The target is a PEPxxWA-CTERM sorting domain-containing protein from Sphingomonas, or possibly one domain of it.

Target sequence: MTTRHMLMAFTAPIALIAAPADAAIFAFNLTGATNAAFTIDSALLAPPAYADADTFIVDGIAGVFDGSAGTAESITFNVASFDGGLTIQLGSAFLNFFGSQLFTGSTTAPTFLTGSFALLEDGDLDLPATLTIGEVVSPVPEPASWAMMMAGFGIVGYAMRRRRAVVRFAAA

Starting minibinder, 73 residues: QKKKKKKGKKVTEEDLFRLFRRMIKVYYTYQITLFRLFQSGNFELLRKVQKRFPKKMEQLLEKFLEAYEEYKQ

Predicted complex (target, then binder):
Amino acid sequence: MTTRHMLMAFTAPIALIAAPADAAIFAFNLTGATNAAFTIDSALLAPPAYADADTFIVDGIAGVFDGSAGTAESITFNVASFDGGLTIQLGSAFLNFFGSQLFTGSTTAPTFLTGSFALLEDGDLDLPATLTIGEVVSPVPEPASWAMMMAGFGIVGYAMRRRRAVVRFAAA
Amino acid sequence: QKKKKKKGKKVTEEDLFRLFRRMIKVYYTYQITLFRLFQSGNFELLRKVQKRFPKKMEQLLEKFLEAYEEYKQ
Repeated sequence: MTTRHMLMAFTAPIALIAAPADAAIFAFNLTGATNAAFTIDSALLAPPAYADADTFIVDGIAGVFDGSAGTAESITFNVASFDGGLTIQLGSAFLNFFGSQLFTGSTTAPTFLTGSFALLEDGDLDLPATLTIGEVVSPVPEPASWAMMMAGFGIVGYAMRRRRAVVRFAAA
Repeated sequence: QKKKKKKGKKVTEEDLFRLFRRMIKVYYTYQITLFRLFQSGNFELLRKVQKRFPKKMEQLLEKFLEAYEEYKQ
């Protein structure tokens, strides 16, 4: 019964290091009057570069915007009560899209929703836009003679990354 | 010249609320961006954004007022 204090002291530093969360890459494909393709690493959401009650912002997002490779200075995401959607900042230009909220959780710890979302692009008239958000899953090597060697290395890499957190807590 | 009357659709209260929410969202987005550019010392981009901001807000206000006049009829 007296070892409780030692366990609490030892687990606090382990909890602060916490199991490494697997980074996920989310692919965004926007079609309509504006076409854009970009990816956001989920590490940029822990925490976002800016967050308040209604909004979070990620910075420096590389992509293809209307056929031109570039970097969005920022991409802003809003809660539903603040007209949802996203805003893409390309230099001094702002491309605004209104619609549903594209994330769950808080603006300080958001998680992207996946799927297809109908948005309205800000312009002289409401312009329909479609945004797809998908998680980029590490490819499972297809069965092929040359690809089978890569499958062994890939599976071991994933297993090692997923096991670290469980082993450390179990040892306490 | 006078073909605008063939639109046929009346502006709804929901349309007015949507246009108003757009103005608020765009206003806050610009303000947050201007603040962050000032904090980071990117004064060149700050000036360019600041120049665009009033023009964008005027465009949104014109859309709202135009819709409001149509709604009143």

The binder lays two helices against the target's strands and loops. Helix 1 covers the target's aromatic Y50, F82, F94 and F98 and pairs arginines with nearby aspartates. Helix 2 meets the loops around target S92 and D122. All structures and binding effects here are computed, not measured, and may be mistaken.

Each candidate makes substitutions in the template, the best design so far. Residues belong to the binder unless marked as the target's.

## Candidate 1

Problem: What does R36N, a short, neutral replacement in helix 1, do?

Solution: The calculation strongly disfavors it. R36 lies against target Y50 and I57 and forms a salt bridge with target D59. The variant has no reliable pose, plausibly because asparagine lacks both reach and charge.

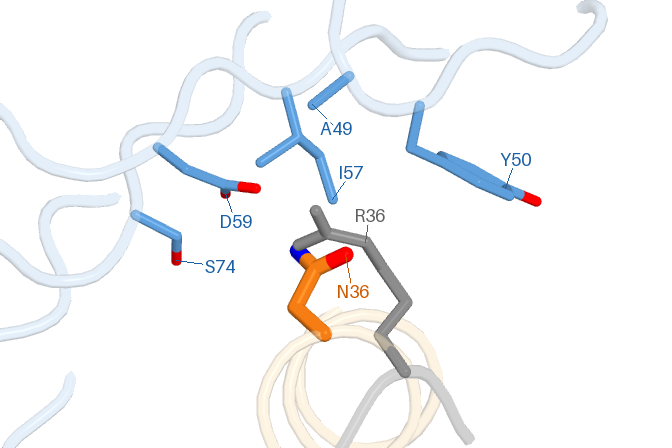
R36N near target Y50, I57 and D59, with the old side chain gray, the new one orange and target residues blue. Dashes in these pictures mark polar contacts in a single prediction; a bond that most other predictions lack is treated as absent in the text.

## Candidate 2

Problem: How does the greasier T29L fare in helix 1?

Solution: The calculation is indifferent, so the template stays. Leucine keeps threonine's contacts with target T87 and F94 and adds target T76. Meanwhile K25 loses hydrogen bonds to target N78 and F97, perhaps cancelling any gain.

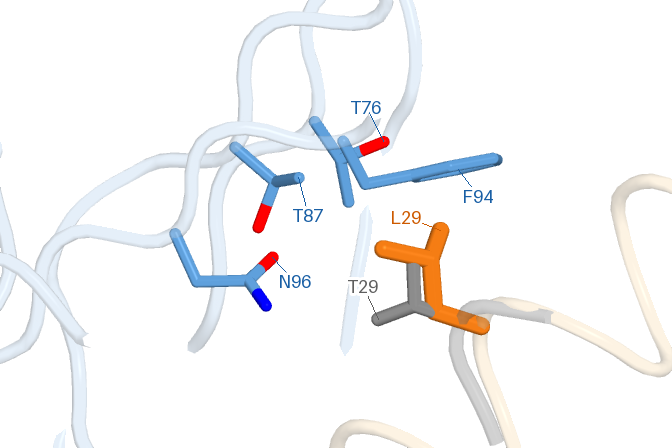
T29L near target T76, T87 and F94.

## Candidate 3

Problem: What follows from Y28Q+L45F, one substitution in each helix?

Solution: This pair is heavily disfavored. In the template, Y28 rests on target F82, and L45 on the target's G91–S92 loop. The variant cannot be placed confidently, and neither substitution can be blamed individually.

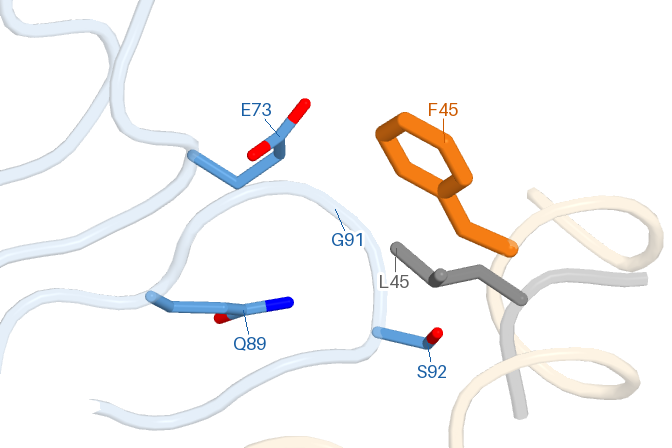
L45F near target Q89, G91 and S92.

## Candidate 4

Problem: Is L45P tolerated in helix 2?

Solution: It is strongly disfavored, and no dependable pose emerges. Proline lacks the backbone hydrogen that helices use, so it may distort the segment that holds leucine against target G91 and S92.

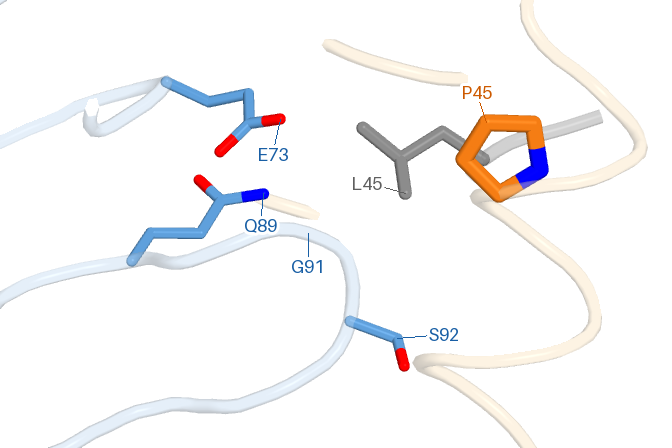
L45P near target G91 and S92.

## Candidate 5

Problem: Can hydrophobic leucine replace arginine in R36L?

Solution: The calculation strongly disfavors the swap. Leucine still touches target Y50 but loses target I57 and the bridge to target D59, while K25 and R52 also lose contacts. Together with R36N, this suggests the position needs length and positive charge.

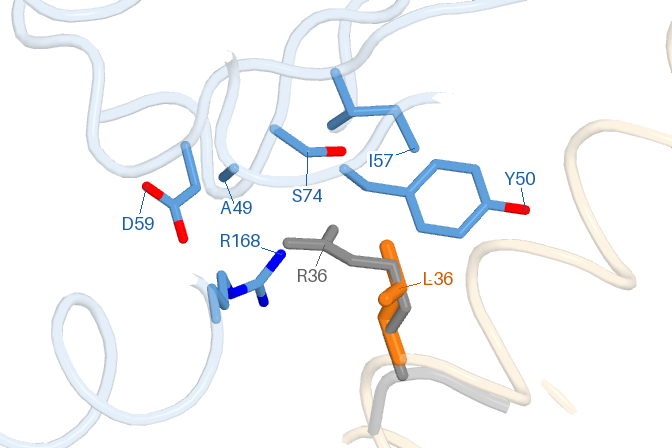
R36L near target Y50, I57 and D59.

## Candidate 6

Problem: What does an aromatic ring bring in T29Y?

Solution: The result is disfavored. Tyrosine retains target T87 and F94 and adds target N96, while R21 and Y28 gain contacts. K25 loses its bond to target N78, but that also happens with the neutral T29L, so the contacts leave the penalty unexplained.

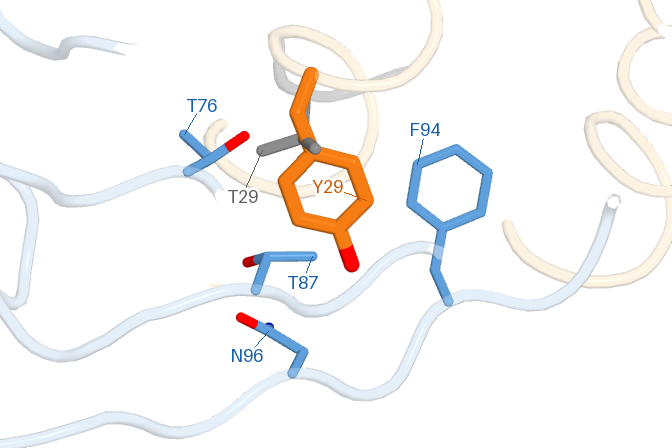
T29Y near target T87, F94 and N96.

## Candidate 7

Problem: How does the longer, flexible I32M do in helix 1?

Solution: It is disfavored by the calculation. Methionine keeps isoleucine's contact with target Y50 and reaches target I57. However, T29 leaves target T87 and K25 loses bonds to target N78 and F97, hinting that the helix sits less well.

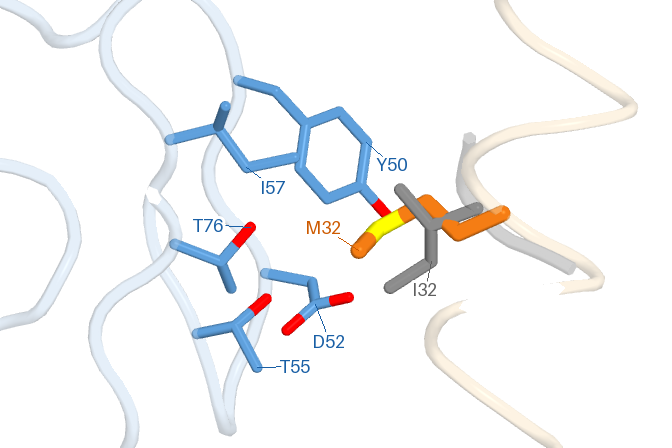
I32M near target Y50 and I57.

## Candidate 8

Problem: What happens with R52Y in helix 2?

Solution: The calculation disfavors it. Arginine hydrogen-bonds to target S92 and lies along target S92 and A93. Tyrosine touches target A93 and F94 instead, which apparently does not repay the lost hold on the serine.

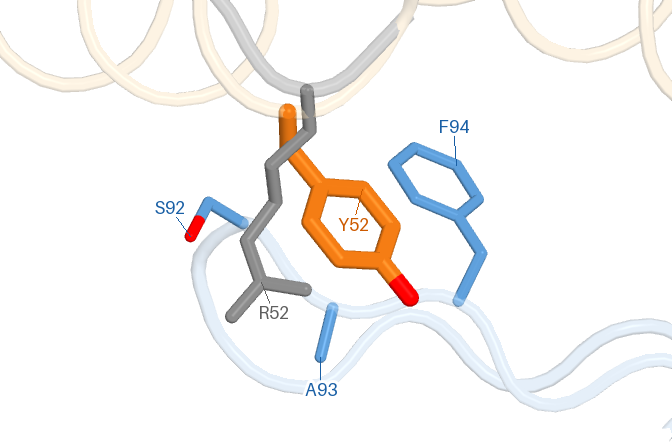
R52Y near target S92, A93 and F94.

## Candidate 9

Problem: How does R21Y+V26L fare in helix 1?

Solution: The pair is disfavored. Position 21 trades a salt bridge with target D83 for a hydrogen bond to the backbone of target S81. Leucine rests on target N96, which valine only grazes. Despite gains at R22 and L60, K25 loses two bonds and Y30 leaves target F94. The lost bridge may matter, but it is not tested alone.

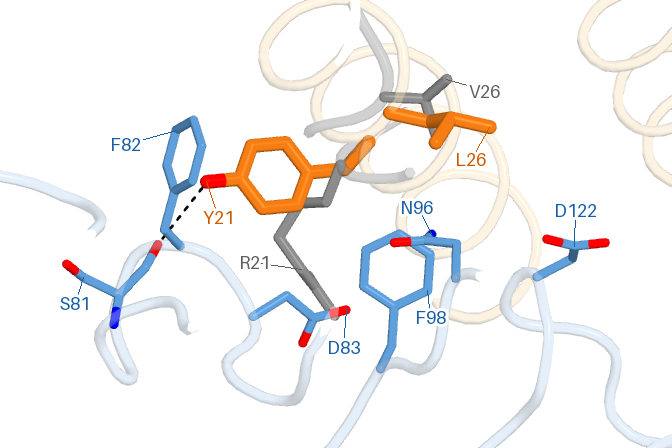
R21Y+V26L near target S81, D83 and N96.

## Candidate 10

Problem: What comes of R18F+R22K, one turn apart in helix 1?

Solution: The calculation favors this pair, which becomes the template. Position 18 gives up a salt bridge with target D126 to lay a ring on target F98 and L120. K22 keeps arginine's contacts with target F98 and D126 and adds a bridge to target D122. Covering a hydrophobic patch while still pairing the acids may explain the gain, though the credit cannot be divided.

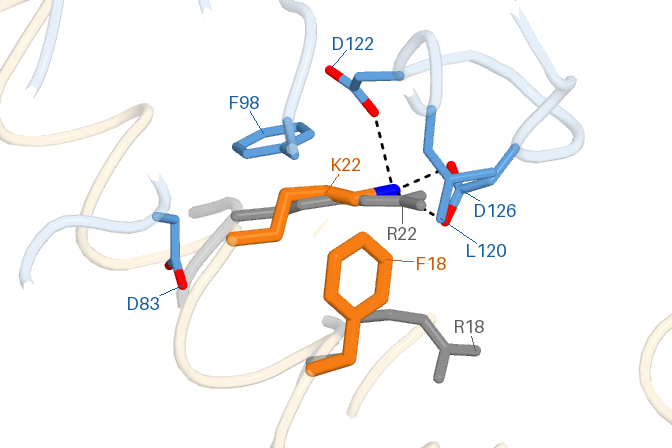
R18F+R22K near target F98, L120, D122 and D126.

## Candidate 11

Problem: How does R52Y behave on this template?

Solution: Here it is strongly disfavored. Arginine bonds to both the side chain and backbone of target S92, whereas tyrosine only brushes target S92 and F94. The stiff ring seems a poor match for this loop.

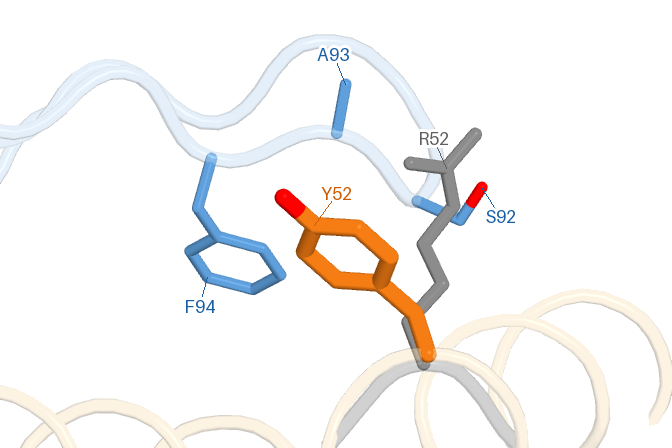
R52Y near target S92, A93 and F94.

## Candidate 12

Problem: Does K25R, which keeps the charge in helix 1, matter?

Solution: It is favored and joins the template. Lysine touches target F82 and F98 and bonds to the backbone of target G84 and F97. Arginine keeps all this, adds backbone bonds to target F82 and D83, and touches target N78. Its branched tip offers more hydrogen-bond donors, which probably suits the loop's carbonyls.

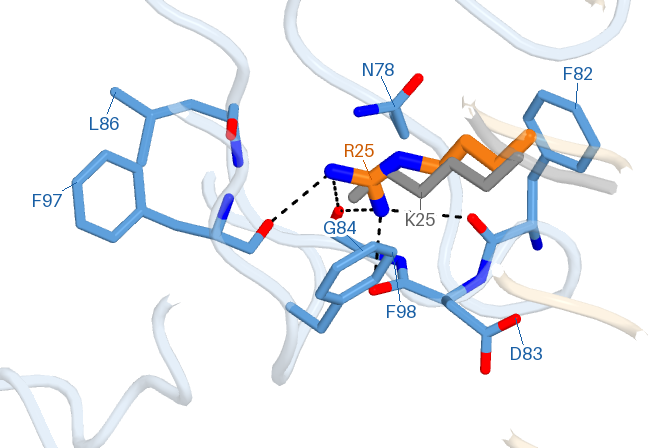
K25R near target N78, F82, D83, G84 and F97.

## Candidate 13

Problem: What about a long, uncharged chain there, R25M?

Solution: The calculation disfavors it sharply. Methionine still lies against target F82 and F98 but makes none of the backbone bonds. Packing alone appears insufficient here.

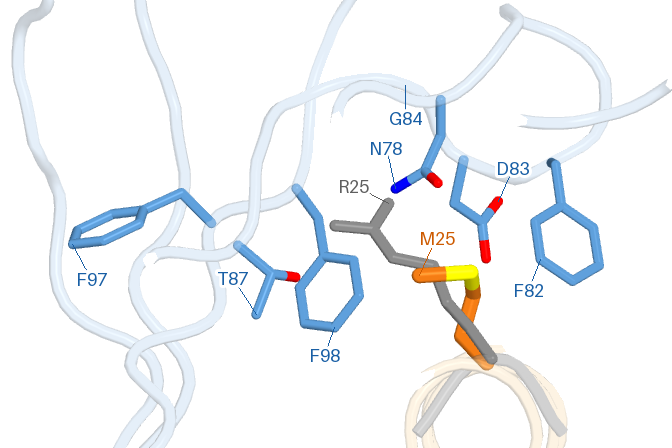
R25M near target F82, G84, F97 and F98.

## Candidate 14

Problem: What does R52Y+F53L do to helix 2?

Solution: It is strongly disfavored, with no trustworthy pose. The arginine that binds target S92 is gone, while F53 has no consistent target contact to lose. R52Y is already costly alone, so the share of F53L is unclear.

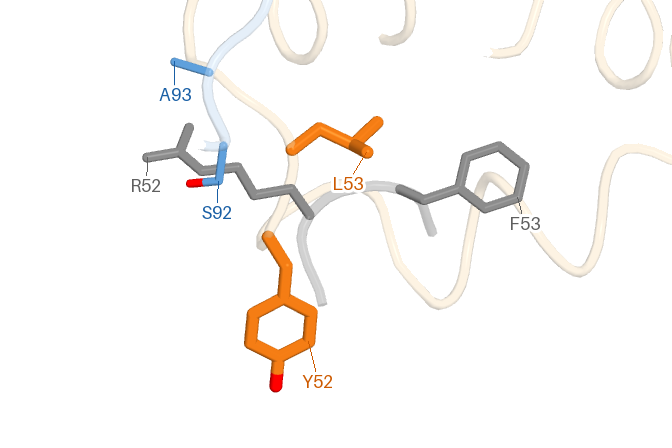
R52Y+F53L laid onto the template's pose, near target S92 and A93.

## Candidate 15

Problem: What is the effect of trimming helix 2 with K48A?

Solution: The calculation has no clear preference, and K48 stays. Both lysine and alanine merely skim target S92, so the long chain probably contributes little.

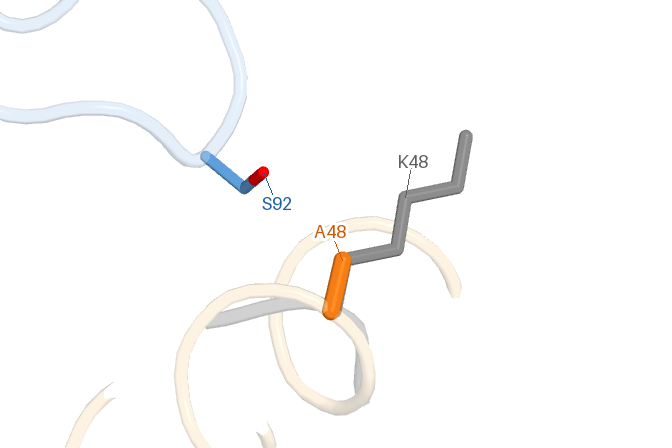
K48A near target S92.

## Candidate 16

Problem: How does F20I, removing a ring from helix 1, fare?

Solution: It is neither favored nor disfavored, and is not kept. Neither residue maintains contact with the target, consistent with a position outside the interface.

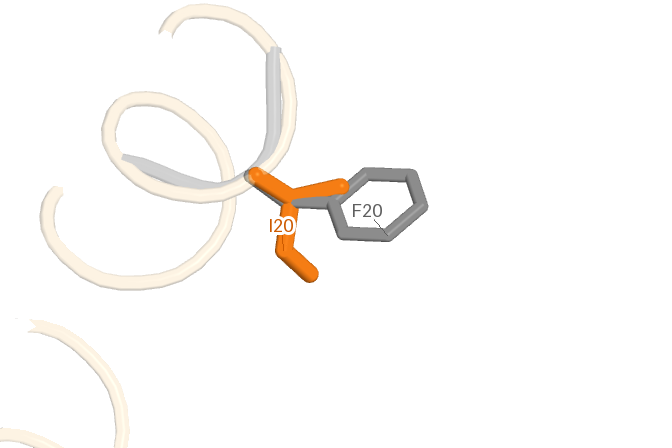
F20I, with no target residue close enough to draw.

## Candidate 17

Problem: What does Y28K+L60K, a new lysine on each helix, do?

Solution: The calculation rates it about even, leaving the template unchanged. Y28 hydrogen-bonds to target D52; K28 bridges to target D52 and D54, and both touch target F82. K60 bridges to target D122, which leucine hardly reaches, but K56 and K63 lose their bridges to it. The new pairings seem largely to replace old ones.

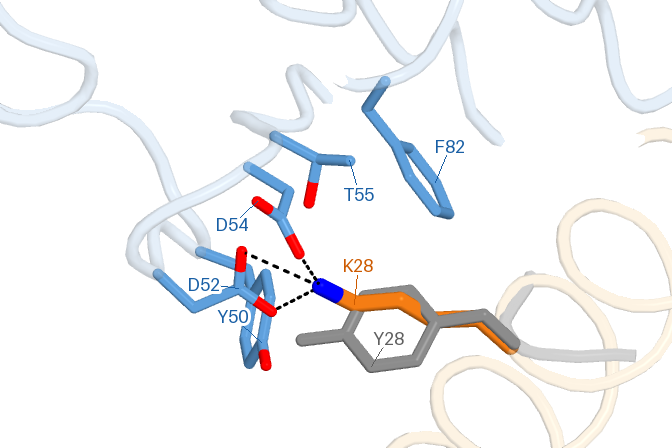
Y28K near target D52, D54 and F82.

## Candidate 18

Problem: How do T29L+R52Y behave together?

Solution: The combination is disfavored. Leucine adds target T87 to threonine's contact with target F94. Tyrosine exchanges the bond to target S92 for one to the backbone of target F94, which F53 now touches and Y30 leaves. The earlier single substitutions point to R52Y as the likelier cause.

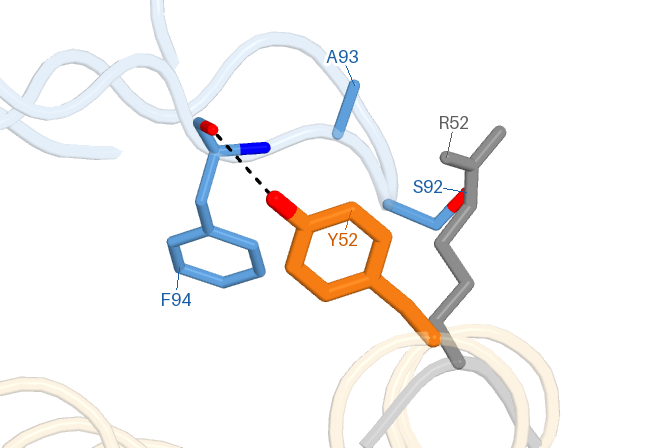
R52Y near target S92, A93 and F94.

## What the target wants

The best design is candidate 12, carrying R18F+R22K+K25R. The calculation strongly favors it over the start and models its interface confidently.

Final sequence: QKKKKKKGKKVTEEDLFFLFRKMIRVYYTYQITLFRLFQSGNFELLRKVQKRFPKKMEQLLEKFLEAYEEYKQ

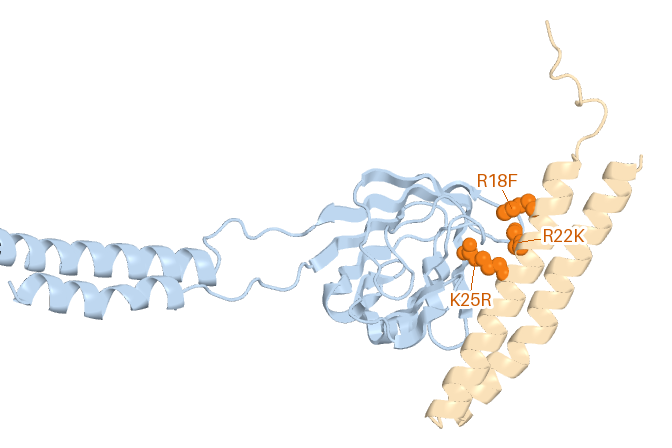
The final complex, with the target pale blue, the binder pale orange and side chains that differ from the start as orange spheres.

The predictions favor three arginines: R25 for the backbone of target F82–G84 and F97, R36 for target Y50, I57 and D59, and R52 for target S92. They also favor, as a pair, aromatic F18 on target F98 and L120 and positive K22 between target D122 and D126.

Around these, the best model keeps R21 paired with target D83, L45 on the target's G91–S92 loop, I32 on target Y50, and threonine at 29 on target F94, where leucine does about as well. Positions 20 and 48 appear tolerant.

The predictions argue against uncharged replacements for the three arginines, proline at 45, tyrosine at 29 and methionine at 32. Extra packing or extra lysines need not improve predicted binding, especially when existing contacts are lost in exchange.